Interviewer: The target is the damage-control phosphatase ARMT1-like metal-binding domain-containing protein from Dictyoglomus.

Target sequence: MKTRWECYTCFFRQAESALKRINIPNEKKIEIIKEIAKDLEKLSPEDTPSYNTYFIFKKIYELSGVEDPYFEEKKYYNQQGLKLYEALRNIVLSSEDPLYTAIKVAIAGNVIDLGILNISKLNLGEYIKEIINIPLAIDHYFYFKNELSKTNEILYLLDNAGEIVFDKILIEELSKEKEVIAVVNENPVINDALMEDAIEVGLNKCAKIITTGSGSVGKPPELGGEEYQKTFNSAKLIISKGQANYESLEGRGYNIFFLLKAKCEVVAENLGVKEGDLVFLYEKAKNSSK

Starting minibinder: MDLGLDYSNPENITLADFARIRRLHRDEVKEALDIYEELHNEGVSDADIAKALIANGEISPDAVAYQILMFADLDEEELREVMKELEKRK

Predicted structure:
């Protein structure tokens, strides 16, 4: 997926979001924004929006000296998600189709704002019902069941901290009969899950956890280390979480299911849906390369 | 609406074309998938499902092409036969 003109305004919004989490003088933030503006001149619209976004965050981290602006937020989101975990797990296990219900839970993890959620004041039963009944604009569950029957191993590309608690519920269902390899980033990237987040939420109890060996926006194999590239290139079925992974991996001939919200118009048009729509999209492997 | 796709040369139909089909023919794409799932669960082969979808006059050729090209397990001869049959519906 290529960068469009709309993405350039989005790059500044993402920079603003990171700078809000960094305690430095206003004059320094102005300097950083000016440096980002110079970098935008050098970005190629032939690259993915996620690839171009990486350089924006790299500049911020370098110039601010802050290693992980999202560290405290990620820990808070993990704990907020864990407060829902047992209720969500119980609904999945008692449902008529636990696998489908777990998929709906995993997709819903992308739309829940764990930062403002007051779980102690919720009608938890009604909230859980909304989660498992979330509408999908694209629903390729039929193909997912068919592809799942053909493989013993699944590569699961994770996205954000907090959200991985909802992914854990799906991974637990898959791990009943399949080996799951879950992928996190090696180095801090926005609010992406790291190894420490996966361990904190207990993902290591139901999956093998590996890292990209790097820190990239999206997890295409060429941006990762040797172990990640080997694992990715041998994968026969991939589950891909979130918009950055979709941007990086769509149309490349992988056997892959994308679980995401179309958060911007550019992605929505590329998917053939509306902005805000949720998708469970299958892209069938096009090249039977051996 | 008609996208002017050449079903006799399906290798020229792109993921961008499929995204346009999903947007323009949303209900028919869903109906084609529902029919495909029903027949598959009854044990009908992908080749015969493709023929049934082509014969269904209520589903546009674009929506049928989407279902066949993206998801059906057809060999090269089967694909050529069904896409040629679909072209006749235009």
């Amino acid at each position: 997926m290529k960068t469009r003109w709309e993405c350039y305004t989005c790059f500044f919004r993402q920079a603003e979001s990171a700078l809000k989490r960094i305690n430095i003088p206003n004059e320094k933030k102005i300097e950083i924004i000016k440096e980002i503006a110079k970098d935008l001149e050098k970005l190629s619209p032939e690259d993915t929006p996620s690839y171009n976004t990486y350089f924006i965050f790299k500049k911020i981290y370098e110039l601010s000296g802050v290693e992980d602006p999202y560290f405290e937020e990620k820990k808070y989101y993990n704990q907020q998600g864990l407060k829902l975990y047992e209720a969500l797990r119980n609904i999945v296990l008692s449902s008529e189709d636990p696998l489908y219900t777990a998929i709906k839970v995993a997709i819903a993890g992308n739309v829940i704002d764990l930062g403002i959620l007051n779980i102690s004041k919720l009608n938890l039963g009604e909230y859980i019902k909304e989660i498992i009944n979330i509408p999908l604009a694209i629903d390729h569950y039929f193909y997912f069941k068919n592809e799942l029957s053909k493989t013993n191993e699944i590569l699961y590309l994770l996205d954000n901290a907090g959200e991985i608690v909802f992914d854990k519920i799906l991974i637990e269902e898959l791990s009943k009969e399949k080996e799951v390899i879950a992928v996190v980033n090696e180095n801090p990237v926005i609010n992406d899950a790291l190894m420490e987040d996966a361990i904190e939420v207990g993902l290591n109890k139901c999956a093998k956890i590996i890292t990209t060996g790097s820190g990239s926006v999206g997890k295409p194999p060429e941006l990762g280390g040797e172990e990640y590239q080997k694992t990715f290139n041998s994968a026969k079925l991939i589950i891909s979480k979130g918009q950055a992974n979709y941007e990086s991996l769509e149309g490349r001939g992988y056997n892959i299911f994308f679980l995401l919200k179309a958060k911007c118009e550019v992605v929505a048009e590329n998917l053939g849906v509306k902005e805000g729509d949720l998708v469970f999209l299958y892209e069938k492997a096009k090249n039977s390369s051996k | 609406m008609d996208l002017g796709l050449d079903y006799s040369n399906p290798e020229n139909i792109t993921l961008a074309d499929f995204a346009r089909i999903r947007r323009l023919h949303r209900d028919e794409v869903k109906e084609a998938l529902d029919i495909y799932e029903e027949l598959h669960n009854e044990g009908v082969s992908d080749a015969d499902i493709a023929k049934a979808l082509i014969a269904n006059g209520e589903i546009s050729p674009d929506a049928v092409a989407y279902q066949i090209l993206m998801f059906a397990d057809l060999d090269e001869e089967e694909l050529r036969e069904v896409m040629k049959e679909l072209e006749k519906r235009k």

Designer: Every structure and binding effect here is computed, not measured.

Interviewer: With the starting design as the template, what does R23N+F71R do?

Designer: Predicted affinity falls sharply. In the template, R23 in helix 1 rests on target G272 and hydrogen-bonds to the backbone of target V273, while F71 in helix 3 sits against target H140, Y143 and Y282. The variant cannot be placed reliably on the target. Losing either set of contacts could be responsible, and the template stays.

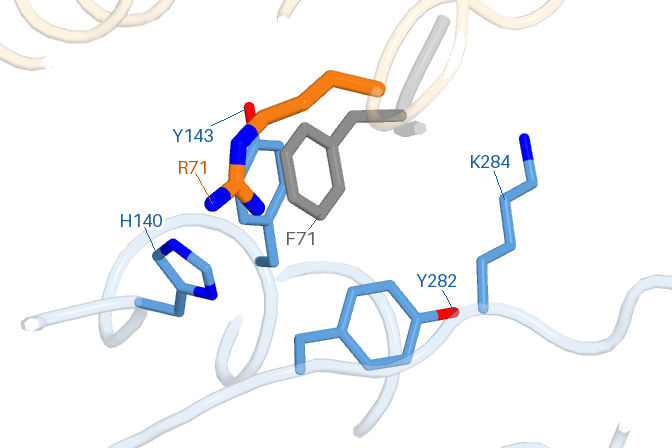
F71R, laid onto the earlier pose, near target H140, Y143, Y282 and K284, with the old side chain gray, the new one orange and target residues blue. The close-ups each come from a single predicted structure, whose polar contacts are dashed; the text follows the consensus of the predictions, so the two can differ.

Interviewer: What about Y36E+E37Y, in helix 1?

Designer: The predicted effect is strongly negative, again with no trustworthy placement. Binder Y36 lies against target F142 and Y143, and binder E37 also meets F142. A glutamate at 36 probably suits those rings poorly, but this step cannot separate the two mutations.

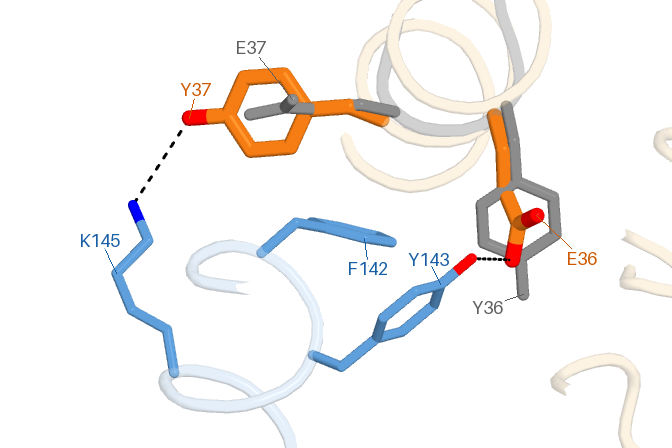
Y36E+E37Y with target F142, Y143 and K145.

Interviewer: And M70N, in helix 3?

Designer: Predicted affinity rises, so this becomes the template. Both methionine and asparagine only graze target K284, so the contacts don't explain the gain.

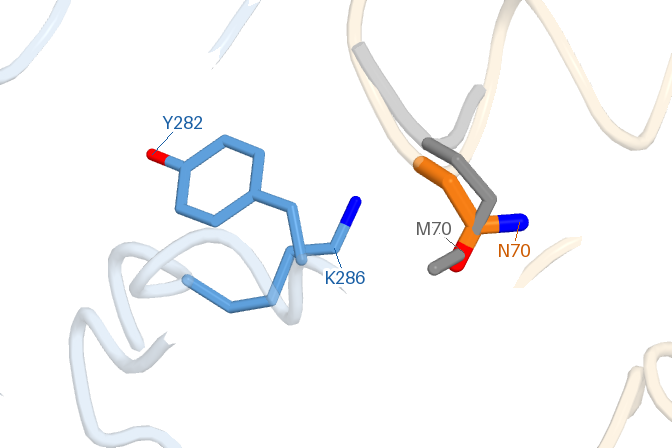
M70N with target Y282 and K286.

Interviewer: How does N41I fare on that template?

Designer: Its predicted effect is negative. N41 in helix 1 brushes target F142, whereas isoleucine makes no lasting contact, so the added hydrophobic surface apparently finds no partner. The backbone hydrogen bond from binder F71 to target K284 also disappears. N41 stays.

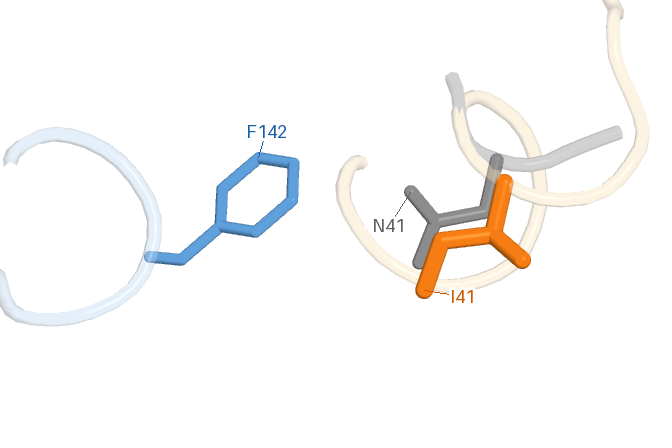
N41I with target F142.

Interviewer: What happens next door with H40Y?

Designer: The predicted effect is positive, and Y40 joins the template. Histidine and tyrosine both lean on target F142. The partner is unchanged, but the larger tyrosine ring may cover that phenylalanine better.

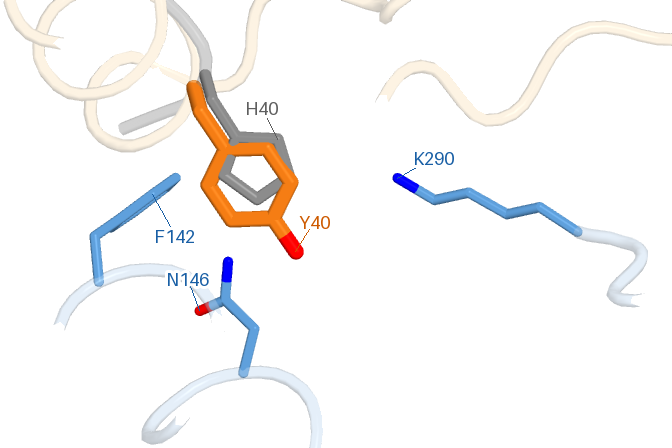
H40Y with target F142, N146 and K290.

Interviewer: And Y40W at the same position?

Designer: Predicted affinity falls. Tryptophan still meets target F142, but target K284 loses both its hydrogen bond with the binder's F71 backbone and its salt bridge with binder D73. Perhaps the double ring is bulky enough to shift the binder, where tyrosine fits. The template keeps Y40.

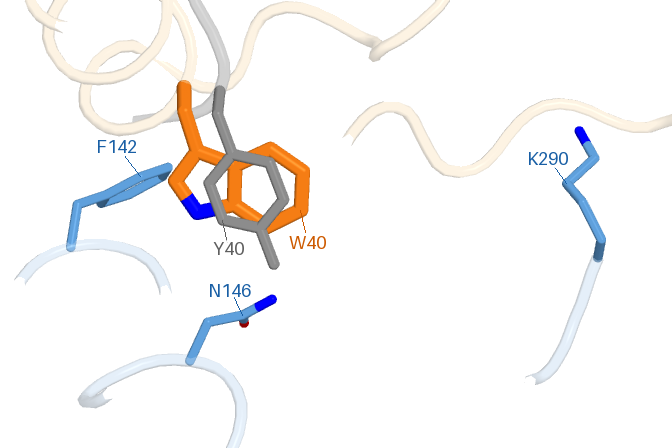
Y40W with target F142, N146 and K290.

Interviewer: What comes of L39Y+A72M?

Designer: Predicted affinity rises, and both mutations are carried forward. Position 39 in helix 1 has no persistent target contact before or after. In the binder's loop, A72 skims target K284 while M72 settles against nothing on the target, and the F71 backbone bond to K284 is lost. The contacts don't account for the improvement, and neither mutation can be credited alone.

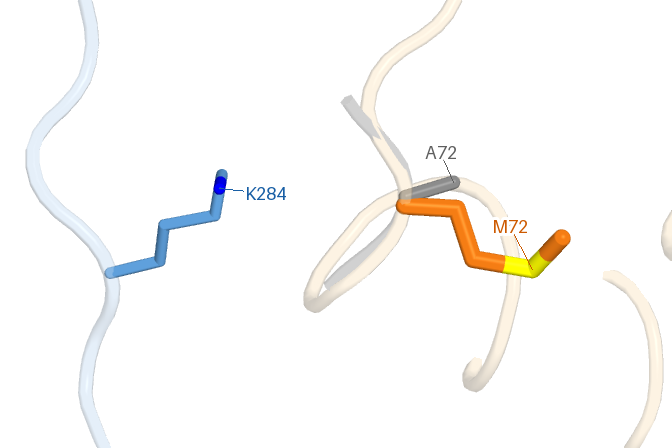
A72M with target K284.

Interviewer: What does E37L do?

Designer: It has a large negative predicted effect. Leucine touches target F142 as glutamate does, but binder Y36 comes away from target Y143. Binder R22 gains contact with target I138, evidently too little to compensate. A hydrophobic residue looks natural beside phenylalanine, yet here it may disturb how helix 1 sits.

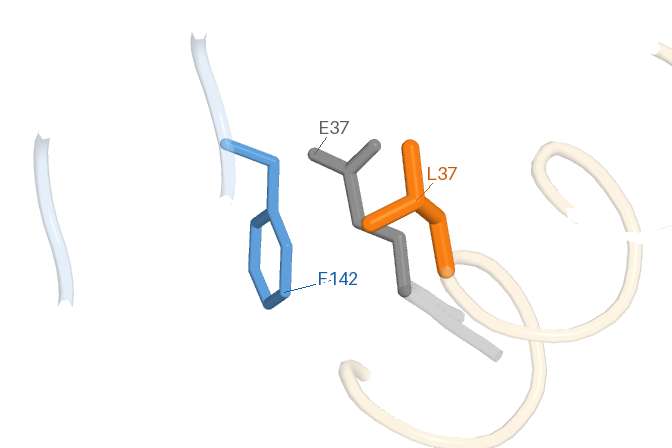
E37L with target F142.

Interviewer: How about Y66P, in helix 3?

Designer: Predicted affinity falls steeply. Y66 only lightly touches target H140 and L281, and proline holds no contact. Farther away, binder L15 leaves target G251 and binder R23 loses its backbone-to-backbone bond with target G272, though binder R22 picks up target I138. Proline lacks the amide hydrogen a helix needs, so it probably distorts the fold.

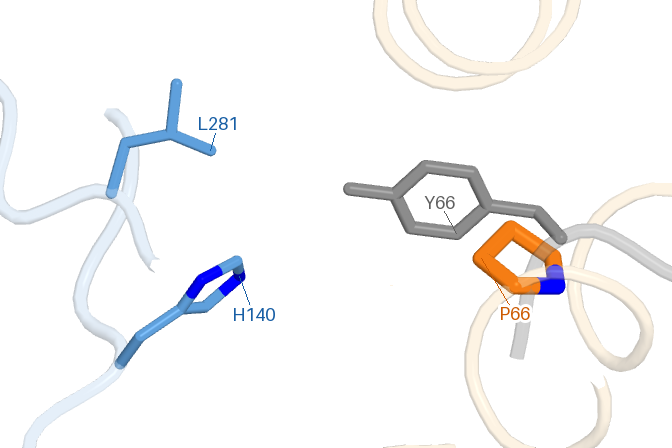
Y66P with target H140 and L281.

Interviewer: And R23K?

Designer: Predicted affinity is essentially unchanged, and the template keeps arginine. Lysine still lies against target G272 but lacks the hydrogen bonds to the backbone of target G272 and V273. This suggests that a long, positive side chain matters more than those particular bonds.

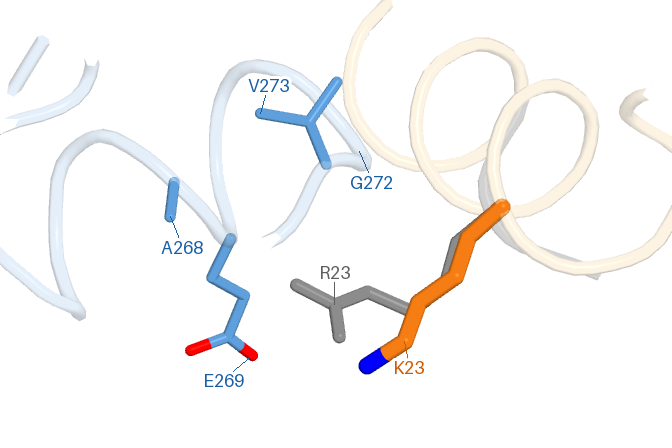
R23K with target A268, E269, G272 and V273.

Interviewer: What does E37Y do on its own?

Designer: The predicted effect is strongly negative. Tyrosine contacts target F142 just as glutamate does, so the contacts offer no explanation. It does show that this mutation is harmful in the predictions even without Y36E.

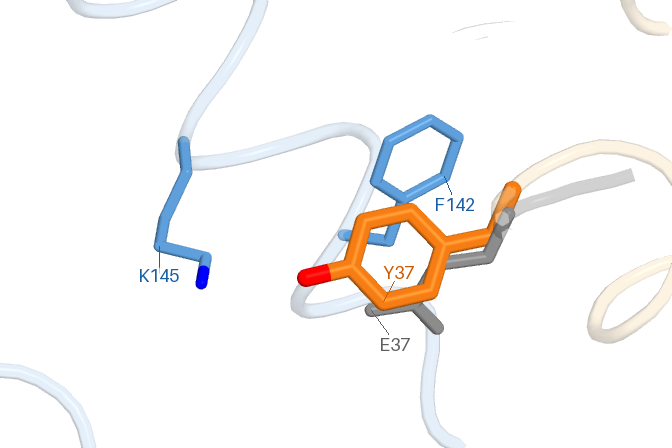
E37Y with target F142 and K145.

Interviewer: What about R22Y+R23D, in helix 1?

Designer: Predicted affinity falls a long way. R22 hydrogen-bonds to the backbone of target L271, while tyrosine instead bonds to the backbone of target A137 and rests on target I138 and V273. Aspartate at 23 stays against target G272 but loses both hydrogen bonds, and binder R26 gains one to the G272 backbone. A short, acidic side chain may be unwelcome near backbone carbonyls and target E269, though either mutation could carry the cost.

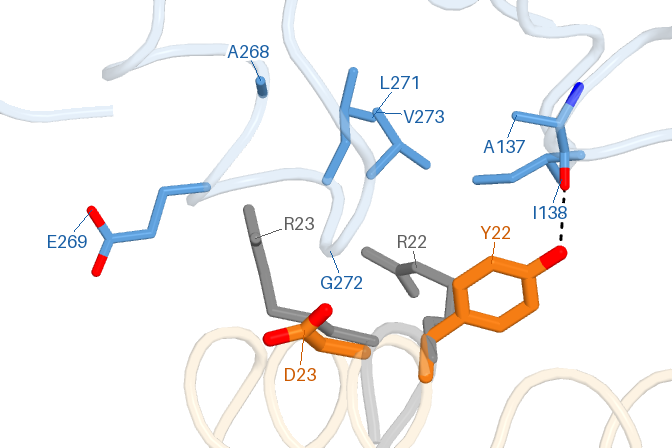
R22Y+R23D with target A137, I138, E269, L271, G272 and V273.

Interviewer: How does R26I+N70W turn out?

Designer: Its predicted effect is negative. Position 26 in helix 1 just grazes target A137 either way. W70 reaches further than asparagine, bonding to the backbone of target Y282 and lying against target E283. The backbones of binder F71 and M72 gain bonds to target K284, and binder R22 meets target I138. These added contacts don't explain the decline, and the template stands.

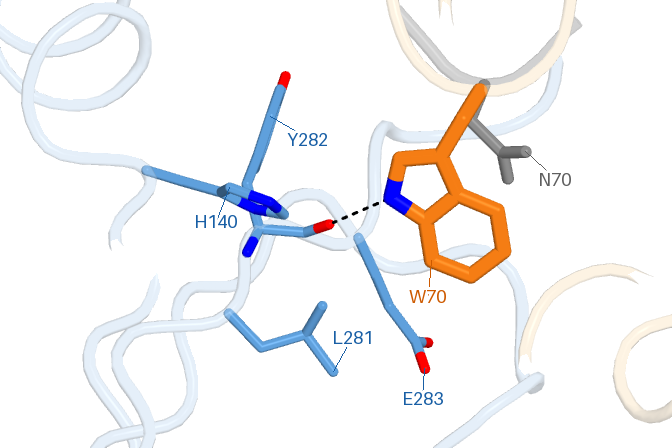
N70W with target H140, L281, Y282 and E283.

Interviewer: And N70Y alone?

Designer: Predicted affinity falls here too. Like tryptophan, tyrosine bonds to the backbone of target Y282 and touches target E283. Binder R22 again meets target I138, and the F71 backbone bonds to target K284. Since asparagine outperforms both methionine and tyrosine, a small polar residue may suit this position, with bulk carrying a cost the contacts don't reveal.

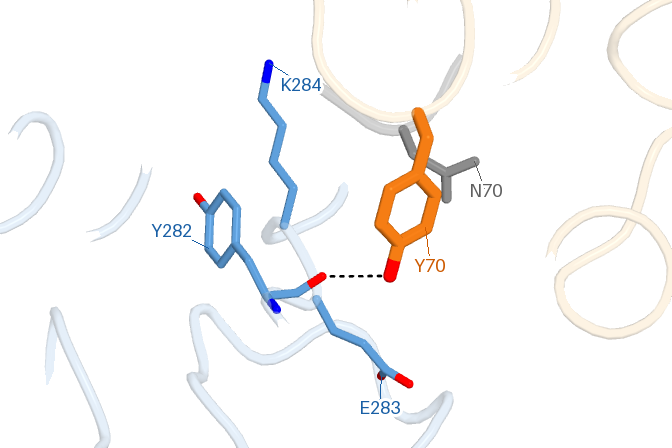
N70Y with target Y282, E283 and K284.

Interviewer: What is the result of E37F?

Designer: A large fall in predicted affinity. Phenylalanine reaches target Y143 as well as F142, but binder Y36 loses both rings, and binder Y40 trades target F142 for a hydrogen bond to target N146. The new ring appears to crowd out its own neighbors.

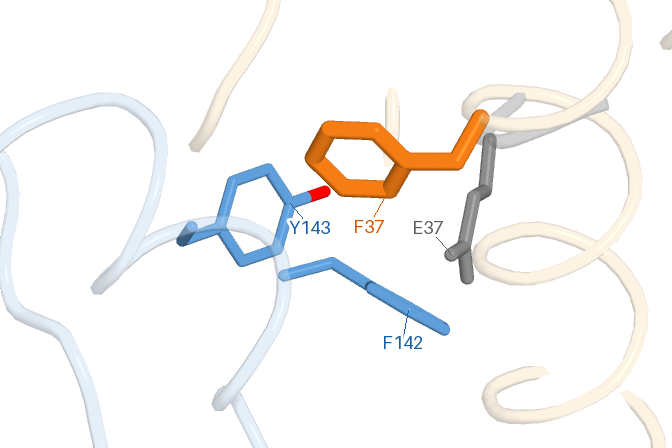
E37F with target F142 and Y143.

Interviewer: And R23E+Q67H?

Designer: The predicted effect is negative, so neither is kept. Glutamate at 23 retains the contact and backbone bond with target G272 but loses the bond to target V273, as expected of a side chain that cannot donate one. In helix 3, histidine preserves Q67's hydrogen bond to target Y143. Binder R26 gains contact with target A137, and the F71 backbone bonds to target K284. Charge reversal at 23 is a plausible cause, but this step doesn't isolate it.

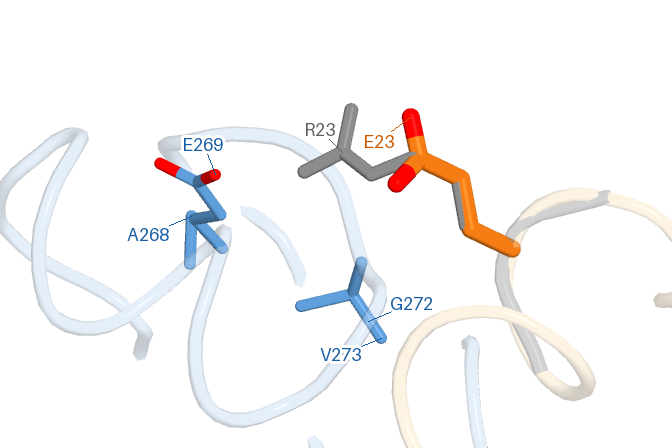
R23E with target A268, E269, G272 and V273.

Interviewer: Which design is best overall?

Designer: The template carrying L39Y+H40Y+M70N+A72M, with a confidently modelled interface and predicted affinity far above the start.

Its sequence: MDLGLDYSNPENITLADFARIRRLHRDEVKEALDIYEEYYNEGVSDADIAKALIANGEISPDAVAYQILNFMDLDEEELREVMKELEKRK

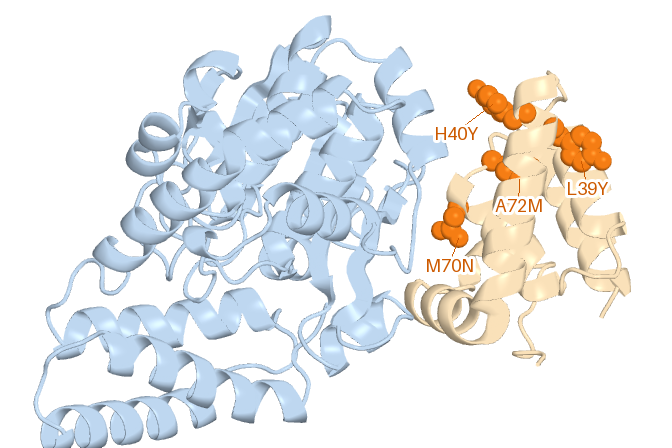
The final complex, with the target pale blue, the binder pale orange and the side chains of L39Y+H40Y+M70N+A72M as orange spheres.

Interviewer: So what does this target want from a binder?

Designer: The predictions favor covering its aromatic patch. Binder Y36 and Y40 lie on target F142, with Y40 also reaching target N146. Binder L33, Y36 and F71 surround target Y143, which hydrogen-bonds with binder Q67, and F71 also meets target H140 and Y282. Tyrosine is preferred to histidine or tryptophan at 40, and glutamate is strongly preferred to leucine, tyrosine or phenylalanine at 37.

Beside target G272, they favor arginine or lysine at 23. The best design also keeps R22 bonded to the backbone of target L271, L15 against target G251 and D73 paired with target K284, though none of these is tested alone. At the margins, the predictions favor asparagine at 41 and 70, and Y39 with M72 as a pair.

They disfavor proline at 66 in helix 3, hydrophobic replacements at 37, bulk at 70 and probably acidic residues at 23. Extra contacts alone are a poor guide, since several variants gain them while predicted affinity falls.